# Designing a minibinder for an ester cyclase

The target is an ester cyclase from a Chloroflexota bacterium.

Target sequence: MPSLARARGREGESEMSAEENKALIRRVTEEVFSQGKTEAIDRYYAPNWVLHDAPPNAGESRDALKQVLNVIRGGFPDVRARIDLIVAEGDLVAYHTISEGTHTKEYFGVAPTGKRVTLRQLNIDRIRDGKIVESWSESFGQGFHYQLTGKAPPVPAAAR

Starting binder: SEERDRVVRGARAVARPSLESENSEFYLQLAADLLIGEKKAEEADEYEEIVRSSSSPDEAAERLRAYRRSQ

Backbone model:
Amino acid sequence: MPSLARARGREGESEMSAEENKALIRRVTEEVFSQGKTEAIDRYYAPNWVLHDAPPNAGESRDALKQVLNVIRGGFPDVRARIDLIVAEGDLVAYHTISEGTHTKEYFGVAPTGKRVTLRQLNIDRIRDGKIVESWSESFGQGFHYQLTGKAPPVPAAAR
Amino acid sequence: SEERDRVVRGARAVARPSLESENSEFYLQLAADLLIGEKKAEEADEYEEIVRSSSSPDEAAERLRAYRRSQ
């Protein structure tokens, strides 16, 4: 079991440690999902990134992710996300996020309501060469539009 | 697919206790194992049943560990 000799080395760049992978996910969560720096997605996500089991109306590309996050922030300018549980093993990081915001601008045709919305998600990212290459995400409850209206979002127009 | 739907349902069932259990990391890892596609739908169903039929997340974790050892 020679693992101790390798735990400290810069030689582990191709074999990022669990702690390095968790730190990357924390930076992504803060910069992209809390601060809204969606341009950073190109630095953190691989060009061929895959989101598994995506809903039919959700994009699966980096550009689609940028668009979704920008639309959310458009309706909830104060939206932020935080991690309250995170584990890593190998090249995988599994974590819970809590996203919350206040509905103060128009969102999918719904005029501002002032309501607070909160969504918990289970997320899993695979990291290779310092970038997220594939993800899985599942919500523990209903999305923001449902929380505002009691109804599923309308079928997306081409503008999504 | 119906099989994938069963796997996802099981993953959600074991992920929920990770919100409030001393075994939260175990549950998160278990949900991850299901979602990355390496487990059969029958195992996912059993995970869900164990969680649902247990009196606490800690009891469920003990039962889940025992079930996994038997697989």

Every structure and binding effect here is computed, not measured.

## 1. Position 25

The starting binder is our template, and its Glu25 rests against the target's Val87. If glutamate 25 to aspartate were the only difference, would binding stay the same? No, it is predicted to fall sharply. No reliable bound structure emerges to explain why.

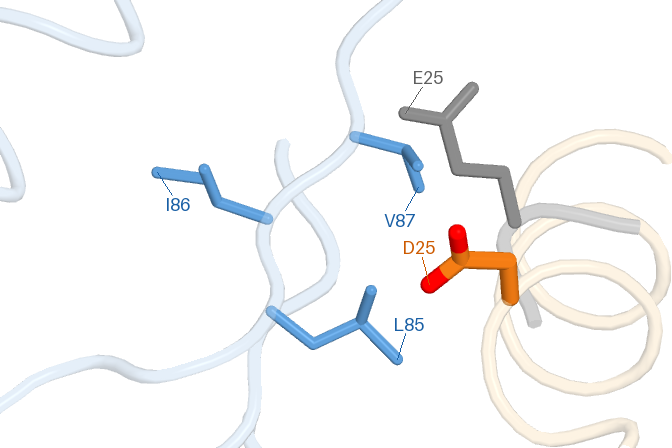
Glutamate 25 to aspartate near the target's Leu85, Ile86 and Val87, with the old side chain gray, the new orange and target residues blue. In every panel, a dashed line is a polar contact in that particular model; some don't hold up in repeat predictions, and the text doesn't count them.

## 2. Position 25

Valine is nonpolar, so consider glutamate 25 to leucine opposite the target's Val87: better, worse or a tie? Worse, by prediction. Leucine only grazes the valine, suggesting that hydrophobicity cannot replace glutamate's reach.

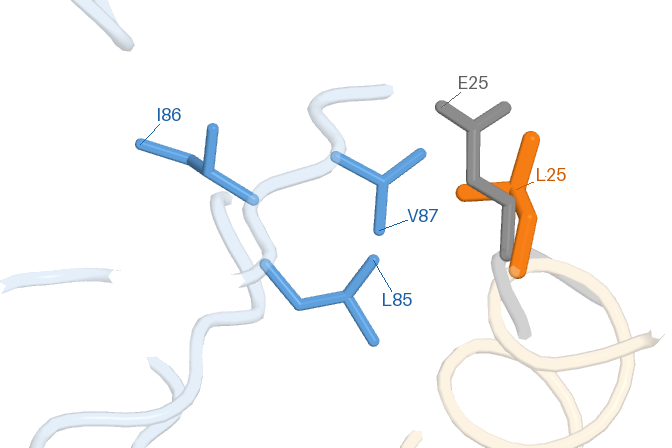
Glutamate 25 to leucine beside the target's Leu85, Ile86 and Val87.

## 3. Positions 4, 18, 28 and 32

Take arginine 4 to tyrosine, serine 18 to phenylalanine, leucine 28 to methionine and alanine 32 to phenylalanine. On the target, Arg4 pairs with Asp53, Ser18 hydrogen-bonds to His96, Leu28 meets Leu85, Val87 and Ala94, and Ala32 meets Ile124. What happens to the bound state?

It is predicted to be greatly destabilised, with no dependable placement. Lost polar bonds or added bulk could be responsible.

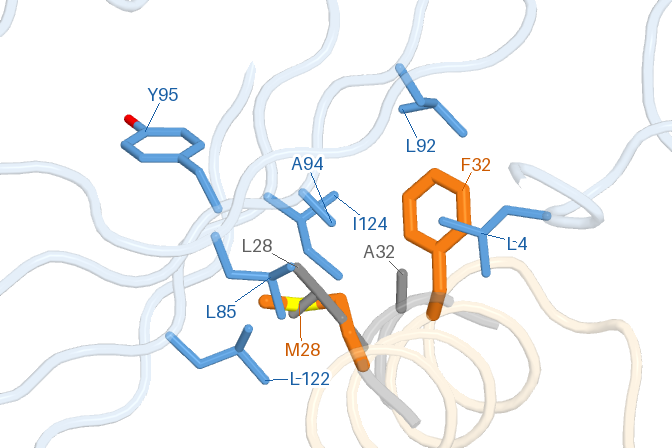
Leucine 28 to methionine and alanine 32 to phenylalanine near the target's Leu85, Ala94 and Ile124.

## 4. Position 25

Would glutamate 25 to alanine, facing the target's Val87, leave binding unchanged? No, predicted binding decreases. Alanine hardly reaches the valine, and new packing of the binder's Arg16 against the target's Phe140 apparently cannot compensate.

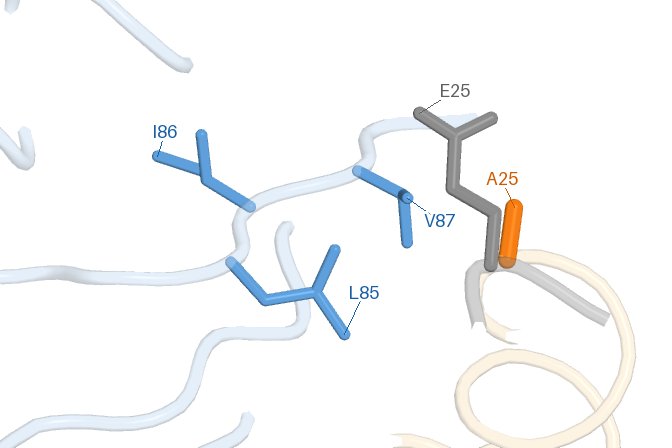
Glutamate 25 to alanine beside the target's Leu85, Ile86 and Val87.

## 5. Positions 4, 15, 24 and 29

Combine arginine 4 to lysine, alanine 15 to valine, serine 24 to isoleucine and glutamine 29 to methionine. The originals respectively bridge to the target's Asp53, meet Phe140, meet Leu85 and brush Val87 and Glu89. Better, worse or a tie?

Far worse, by prediction. The model cannot place this mutant confidently, and no single substitution can be blamed.

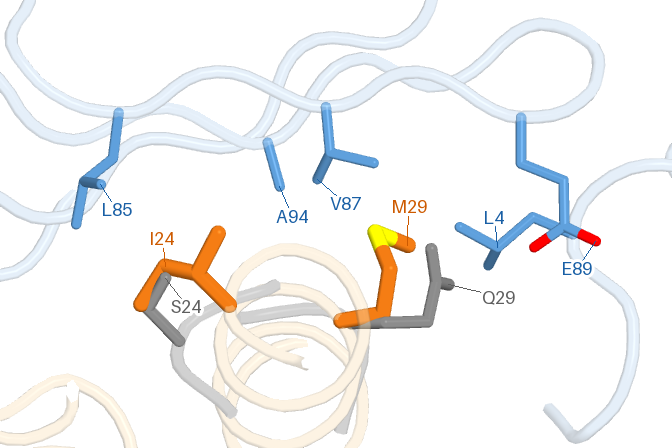
Glutamine 29 to methionine and serine 24 to isoleucine near the target's Leu85, Val87 and Glu89.

## 6. Positions 8, 29, 33 and 43

Next come valine 8 to isoleucine, glutamine 29 to alanine, aspartate 33 to glutamate and glutamate 43 to aspartate. Val8 leans on the target's Glu138, Gln29 skims its Val87 and Glu89, and the other two make no lasting contact. How does the bound state respond?

It is predicted to be stabilised, and this mutant becomes the template. Ile8 still meets Glu138, while the other three stay clear. Alanine and glutamate favor helices more than the residues they replace, which may help, but the contacts single out no cause.

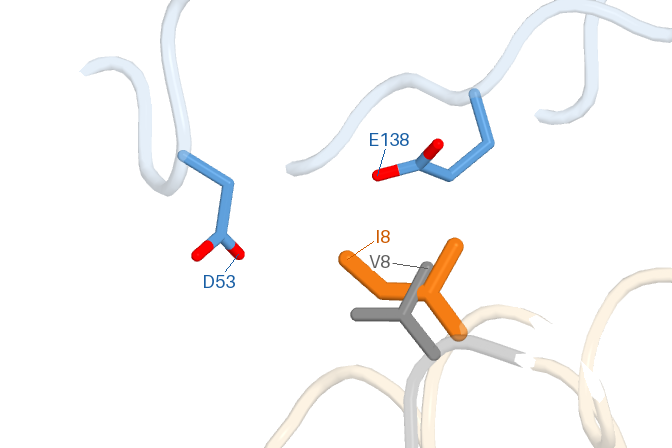
Valine 8 to isoleucine near the target's Asp53 and Glu138.

## 7. Positions 19, 29, 31 and 68

Try leucine 19 to phenylalanine, alanine 29 to isoleucine, alanine 31 to proline and arginine 68 to lysine. Leu19 grazes the target's Asp84, Ala31 sits against its Leu122, and the others lack steady contacts. Would binding hold steady?

No, it is predicted to drop steeply, with no trustworthy complex. Proline inside the second helix is a plausible, though unisolated, cause.

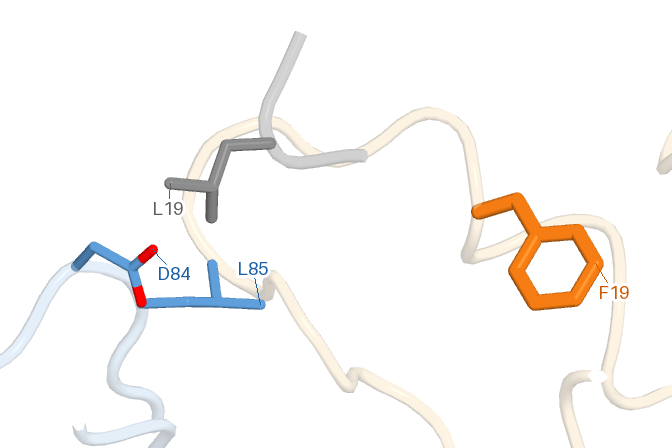
Leucine 19 to phenylalanine, overlaid on the earlier design's pose, near the target's Asp84 and Leu85.

## 8. Position 17

Pro17, in the binder's first helix, has no lasting contact with the target. Is proline 17 to leucine better, worse or a tie? Better, by prediction, so it enters the template. Leucine makes no steady contact either. It restores the backbone hydrogen-bond donor that proline lacks, probably steadying the helix.

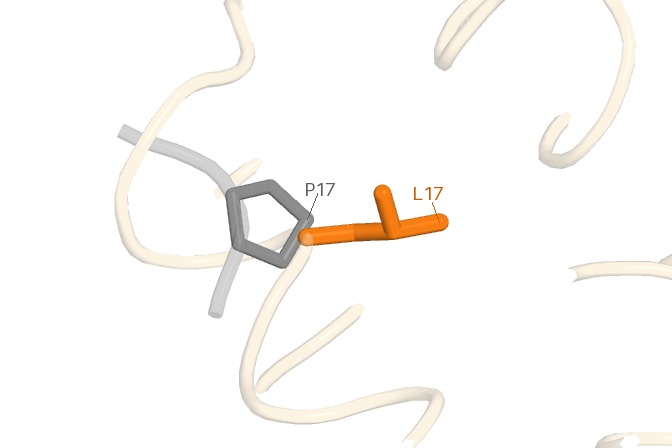
Proline 17 to leucine, with no target residue close enough to draw.

## 9. Positions 8, 15, 32 and 36

Consider isoleucine 8 to asparagine, alanine 15 to phenylalanine, alanine 32 to tyrosine and isoleucine 36 to tyrosine. On the target, Ile8 brushes Asp53 and Glu138, Ala15 meets Phe140, Ala32 meets Ile124, and Ile36 covers Ile124 and Trp136. How does the bound state fare?

It is predicted to be severely destabilised, without a credible binding arrangement. Three added rings may overcrowd the interface.

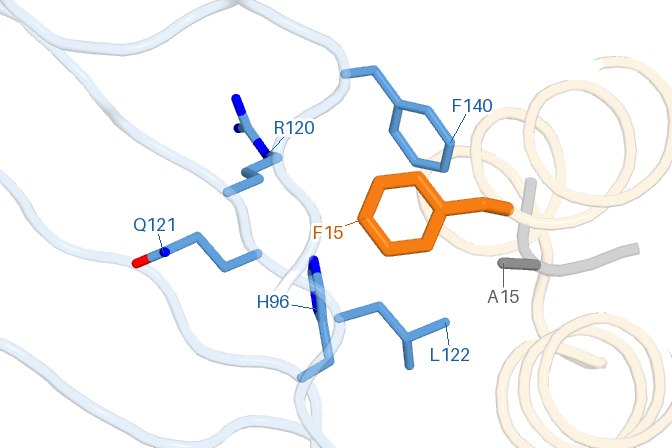
Alanine 15 to phenylalanine near the target's His96, Leu122 and Phe140.

## 10. Position 25

In the current template, Glu25 still lies against the target's Val87. Would glutamate 25 to aspartate leave binding unchanged here? No, predicted binding decreases. Aspartate keeps the contact, but the binder's Ile36 loses the target's Ile124. Perhaps the shorter side chain shifts how the helix sits.

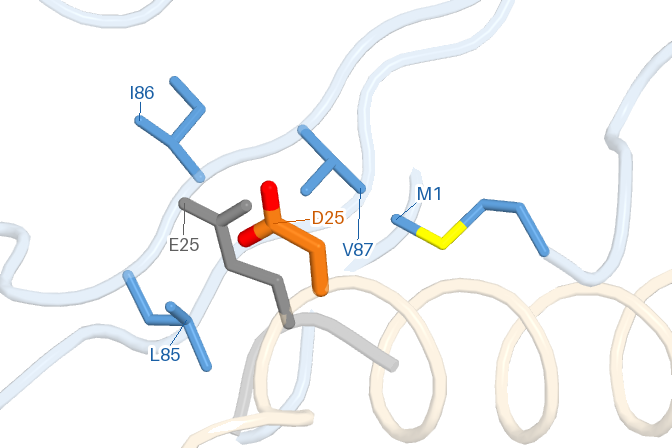
Glutamate 25 to aspartate near the target's Leu85, Ile86 and Val87.

## 11. Position 35

Leu35 packs against the target's Leu122, Ile124 and Glu138, with a backbone hydrogen bond to Trp136. Is leucine 35 to tyrosine better, worse or a tie?

Better, by prediction, and we carry it forward. Tyrosine keeps those interactions, adds packing against Trp136 and hydrogen-bonds to Glu138. The binder's Leu28 also gains the target's Tyr95 and Leu122. A ring tipped with a hydroxyl seems well suited to a nonpolar patch bordered by an acid.

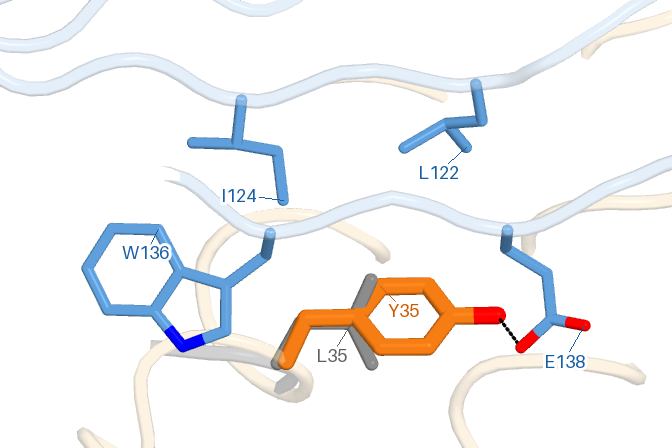
Leucine 35 to tyrosine among the target's Leu122, Ile124, Trp136 and Glu138.

## 12. Position 29

Ala29 has no steady partner on the target. What does alanine 29 to isoleucine do to the bound state? It is predicted to be essentially unaltered, so the template keeps alanine. Isoleucine just brushes the target's Val87, probably too lightly to matter.

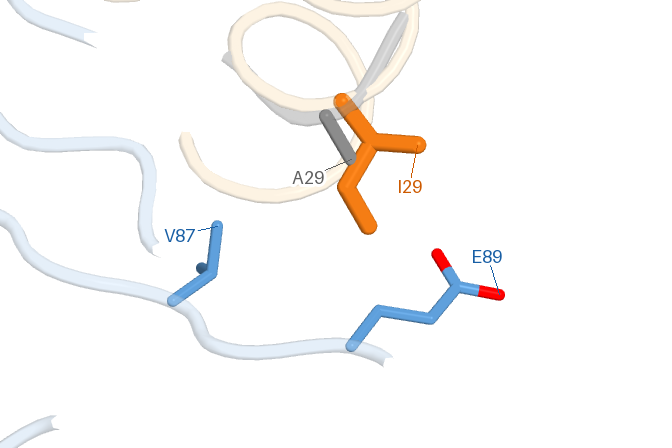
Alanine 29 to isoleucine near the target's Val87 and Glu89.

## 13. Position 4

Arg4 forms a salt bridge with the target's Asp53. With arginine 4 to isoleucine alone, would binding stay the same? No, it is predicted to weaken. Short and uncharged, isoleucine finds no lasting contact, suggesting that the charge pair contributes.

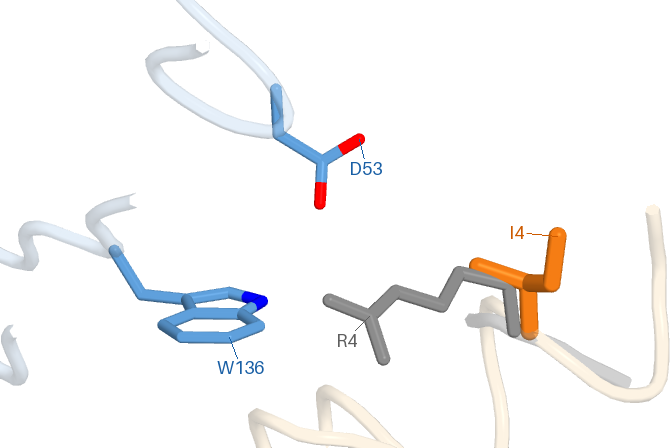
Arginine 4 to isoleucine near the target's Asp53 and Trp136.

## 14. Position 15

Ala15 nestles against the target's Phe140. Is alanine 15 to proline better, worse or a tie? Far worse, by prediction, and no convincing complex forms. Proline likely distorts the first helix where it meets the target.

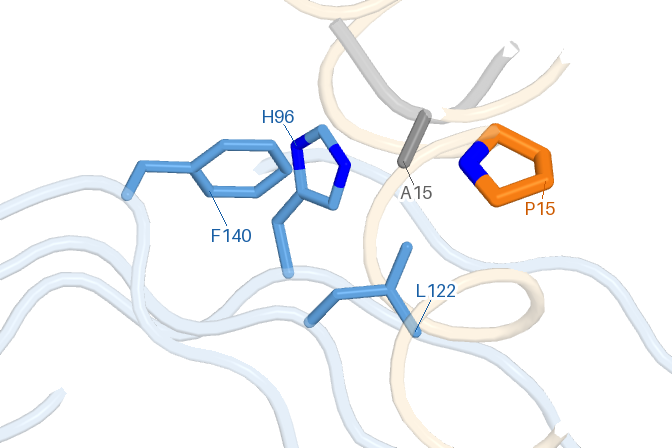
Alanine 15 to proline, overlaid on the earlier design's pose, near the target's His96, Leu122 and Phe140.

## 15. Position 15

How does alanine 15 to valine, against the same Phe140 of the target, affect the bound state? It is predicted to be destabilised. Valine keeps Phe140 and adds the target's Leu122, but the binder's Leu28 loses Leu122, while its Arg12 packing and Tyr35 hydrogen bond to the target's Glu138 disappear. The branched side chain seems to displace its neighbours.

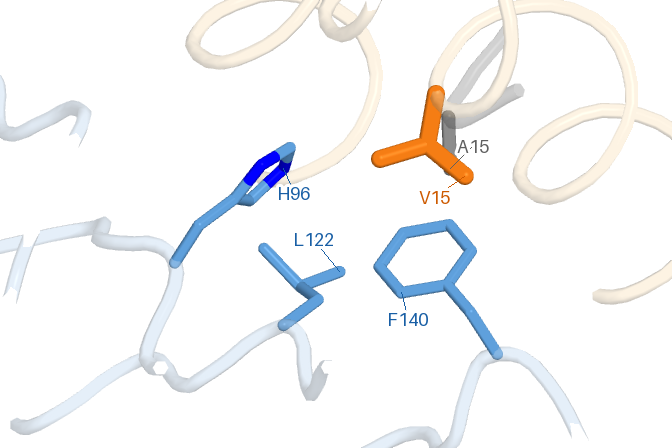
Alanine 15 to valine near the target's His96, Leu122 and Phe140.

## 16. Positions 16, 25, 32 and 36

Take arginine 16 to serine, glutamate 25 to aspartate, alanine 32 to asparagine and isoleucine 36 to glutamate. On the target, Arg16 skims Phe140, Glu25 meets Val87, Ala32 meets Ile124, and Ile36 covers Ile124 and Trp136. Would binding stay the same?

No, predicted binding falls heavily, and the mutant's placement is unreliable. Polar groups facing a nonpolar patch may compound the cost of Asp25.

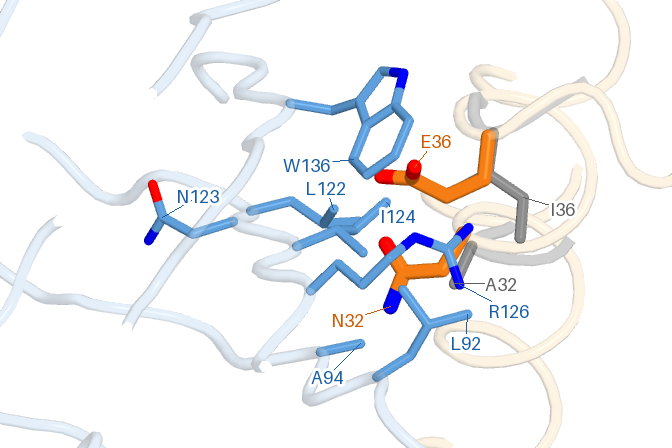
Isoleucine 36 to glutamate and alanine 32 to asparagine, overlaid on the earlier design's pose, near the target's Ile124 and Trp136.

## 17. Position 12

Arg12 both packs against the target's Glu138 and forms a salt bridge with it. Is arginine 12 to lysine better, worse or a tie? Roughly a tie, by prediction, and arginine stays. Lysine retains the packing without the bridge, so that bridge appears dispensable.

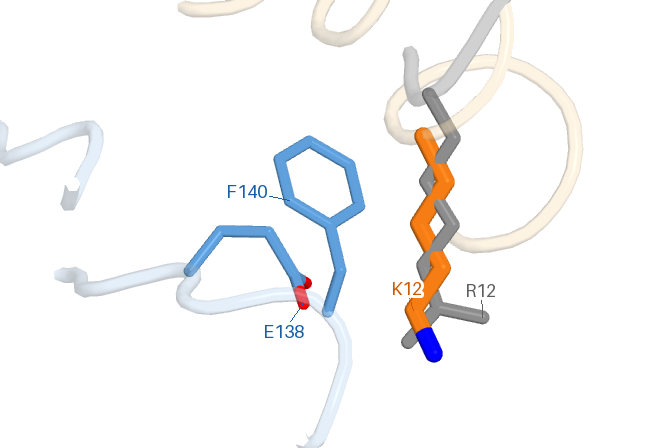
Arginine 12 to lysine near the target's Glu138 and Phe140.

## 18. Positions 4, 25, 29 and 35

Combine arginine 4 to glutamate, glutamate 25 to aspartate, alanine 29 to leucine and tyrosine 35 to lysine. Arg4 pairs with the target's Asp53, Glu25 meets Val87, Ala29 is free, and Tyr35 spans Leu122, Ile124, Trp136 and Glu138. What becomes of the bound state?

It is predicted to be strongly destabilised. Lys35 bridges to the target's Asp53 and Glu138, and Leu29 reaches its Val87 and Glu89. However, Glu4 finds no partner, Lys35 misses the target's Leu122, and the binder's Leu19 loses Phe140, while Leu28 trades Tyr95 and Leu122 for Ile86. New charge pairs apparently cannot offset the combined losses.

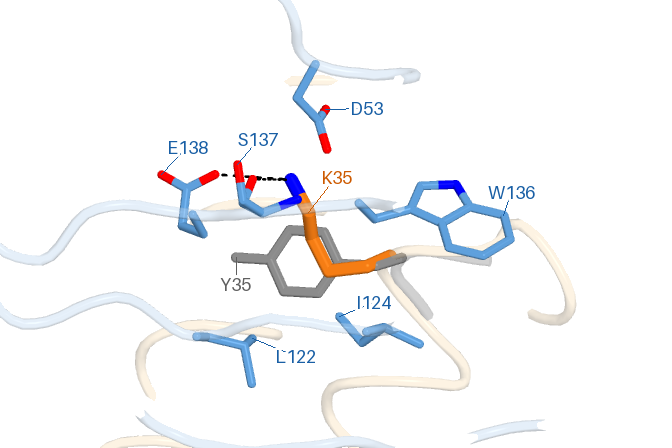
Tyrosine 35 to lysine near the target's Asp53, Ile124, Trp136 and Glu138.

## 19. Position 24

Ser24 lies against the target's Leu85. Would serine 24 to tyrosine leave binding unchanged? No, predicted binding decreases. Tyrosine still meets Leu85, but the binder's Leu28 loses the target's Tyr95 and Leu122, as though the ring props the helix away.

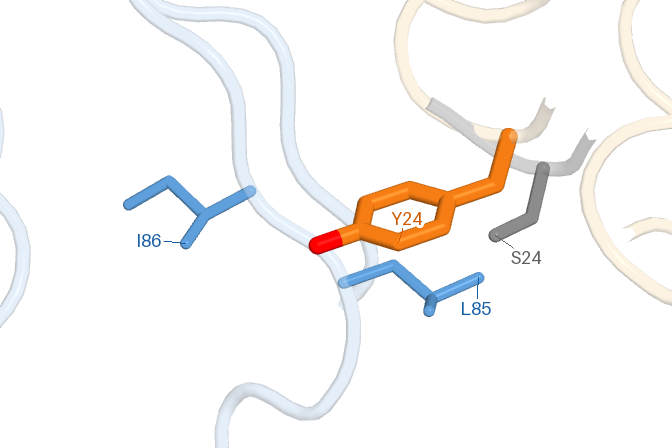
Serine 24 to tyrosine beside the target's Leu85 and Ile86.

## What this target wants

The best design is mutant 11, carrying Ile8, Leu17, Ala29, Glu33, Tyr35 and Asp43. It is predicted to bind far better than the start, through a confidently modelled interface.

Final binder: SEERDRVIRGARAVARLSLESENSEFYLALAAELYIGEKKAEDADEYEEIVRSSSSPDEAAERLRAYRRSQ

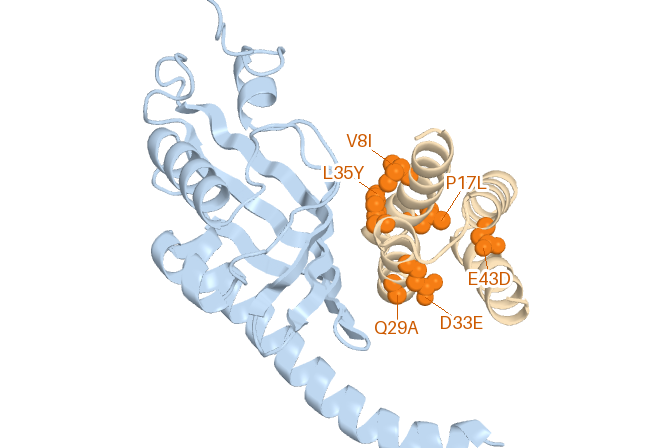
The final complex, with the target pale blue, the binder pale orange and side chains that differ from the start as orange spheres.

The predictions favor a second helix lying closely against the target's strands. Tyrosine at binder position 35 offers a ring to the target's Leu122, Ile124 and Trp136 and a hydroxyl to its Glu138. The binder's nonpolar Leu28, Ala32 and Ile36 cover the surface from the target's Leu85 to Trp136, though none was changed alone. Position 25 prefers glutamate to aspartate, leucine or alanine.

On the first helix, the predictions favor Arg4 opposite the target's Asp53, a small Ala15 against its Phe140, and leucine over proline at 17. The binder's Ser18 and Leu19 add contacts with the target's His96 and Phe140. Position 12 accepts arginine or lysine, and 29, on the second helix, alanine or isoleucine. The predictions disfavor prolines within these helices, extra bulk at 15 or 24 and, more tentatively, large or polar residues at 32 and 36.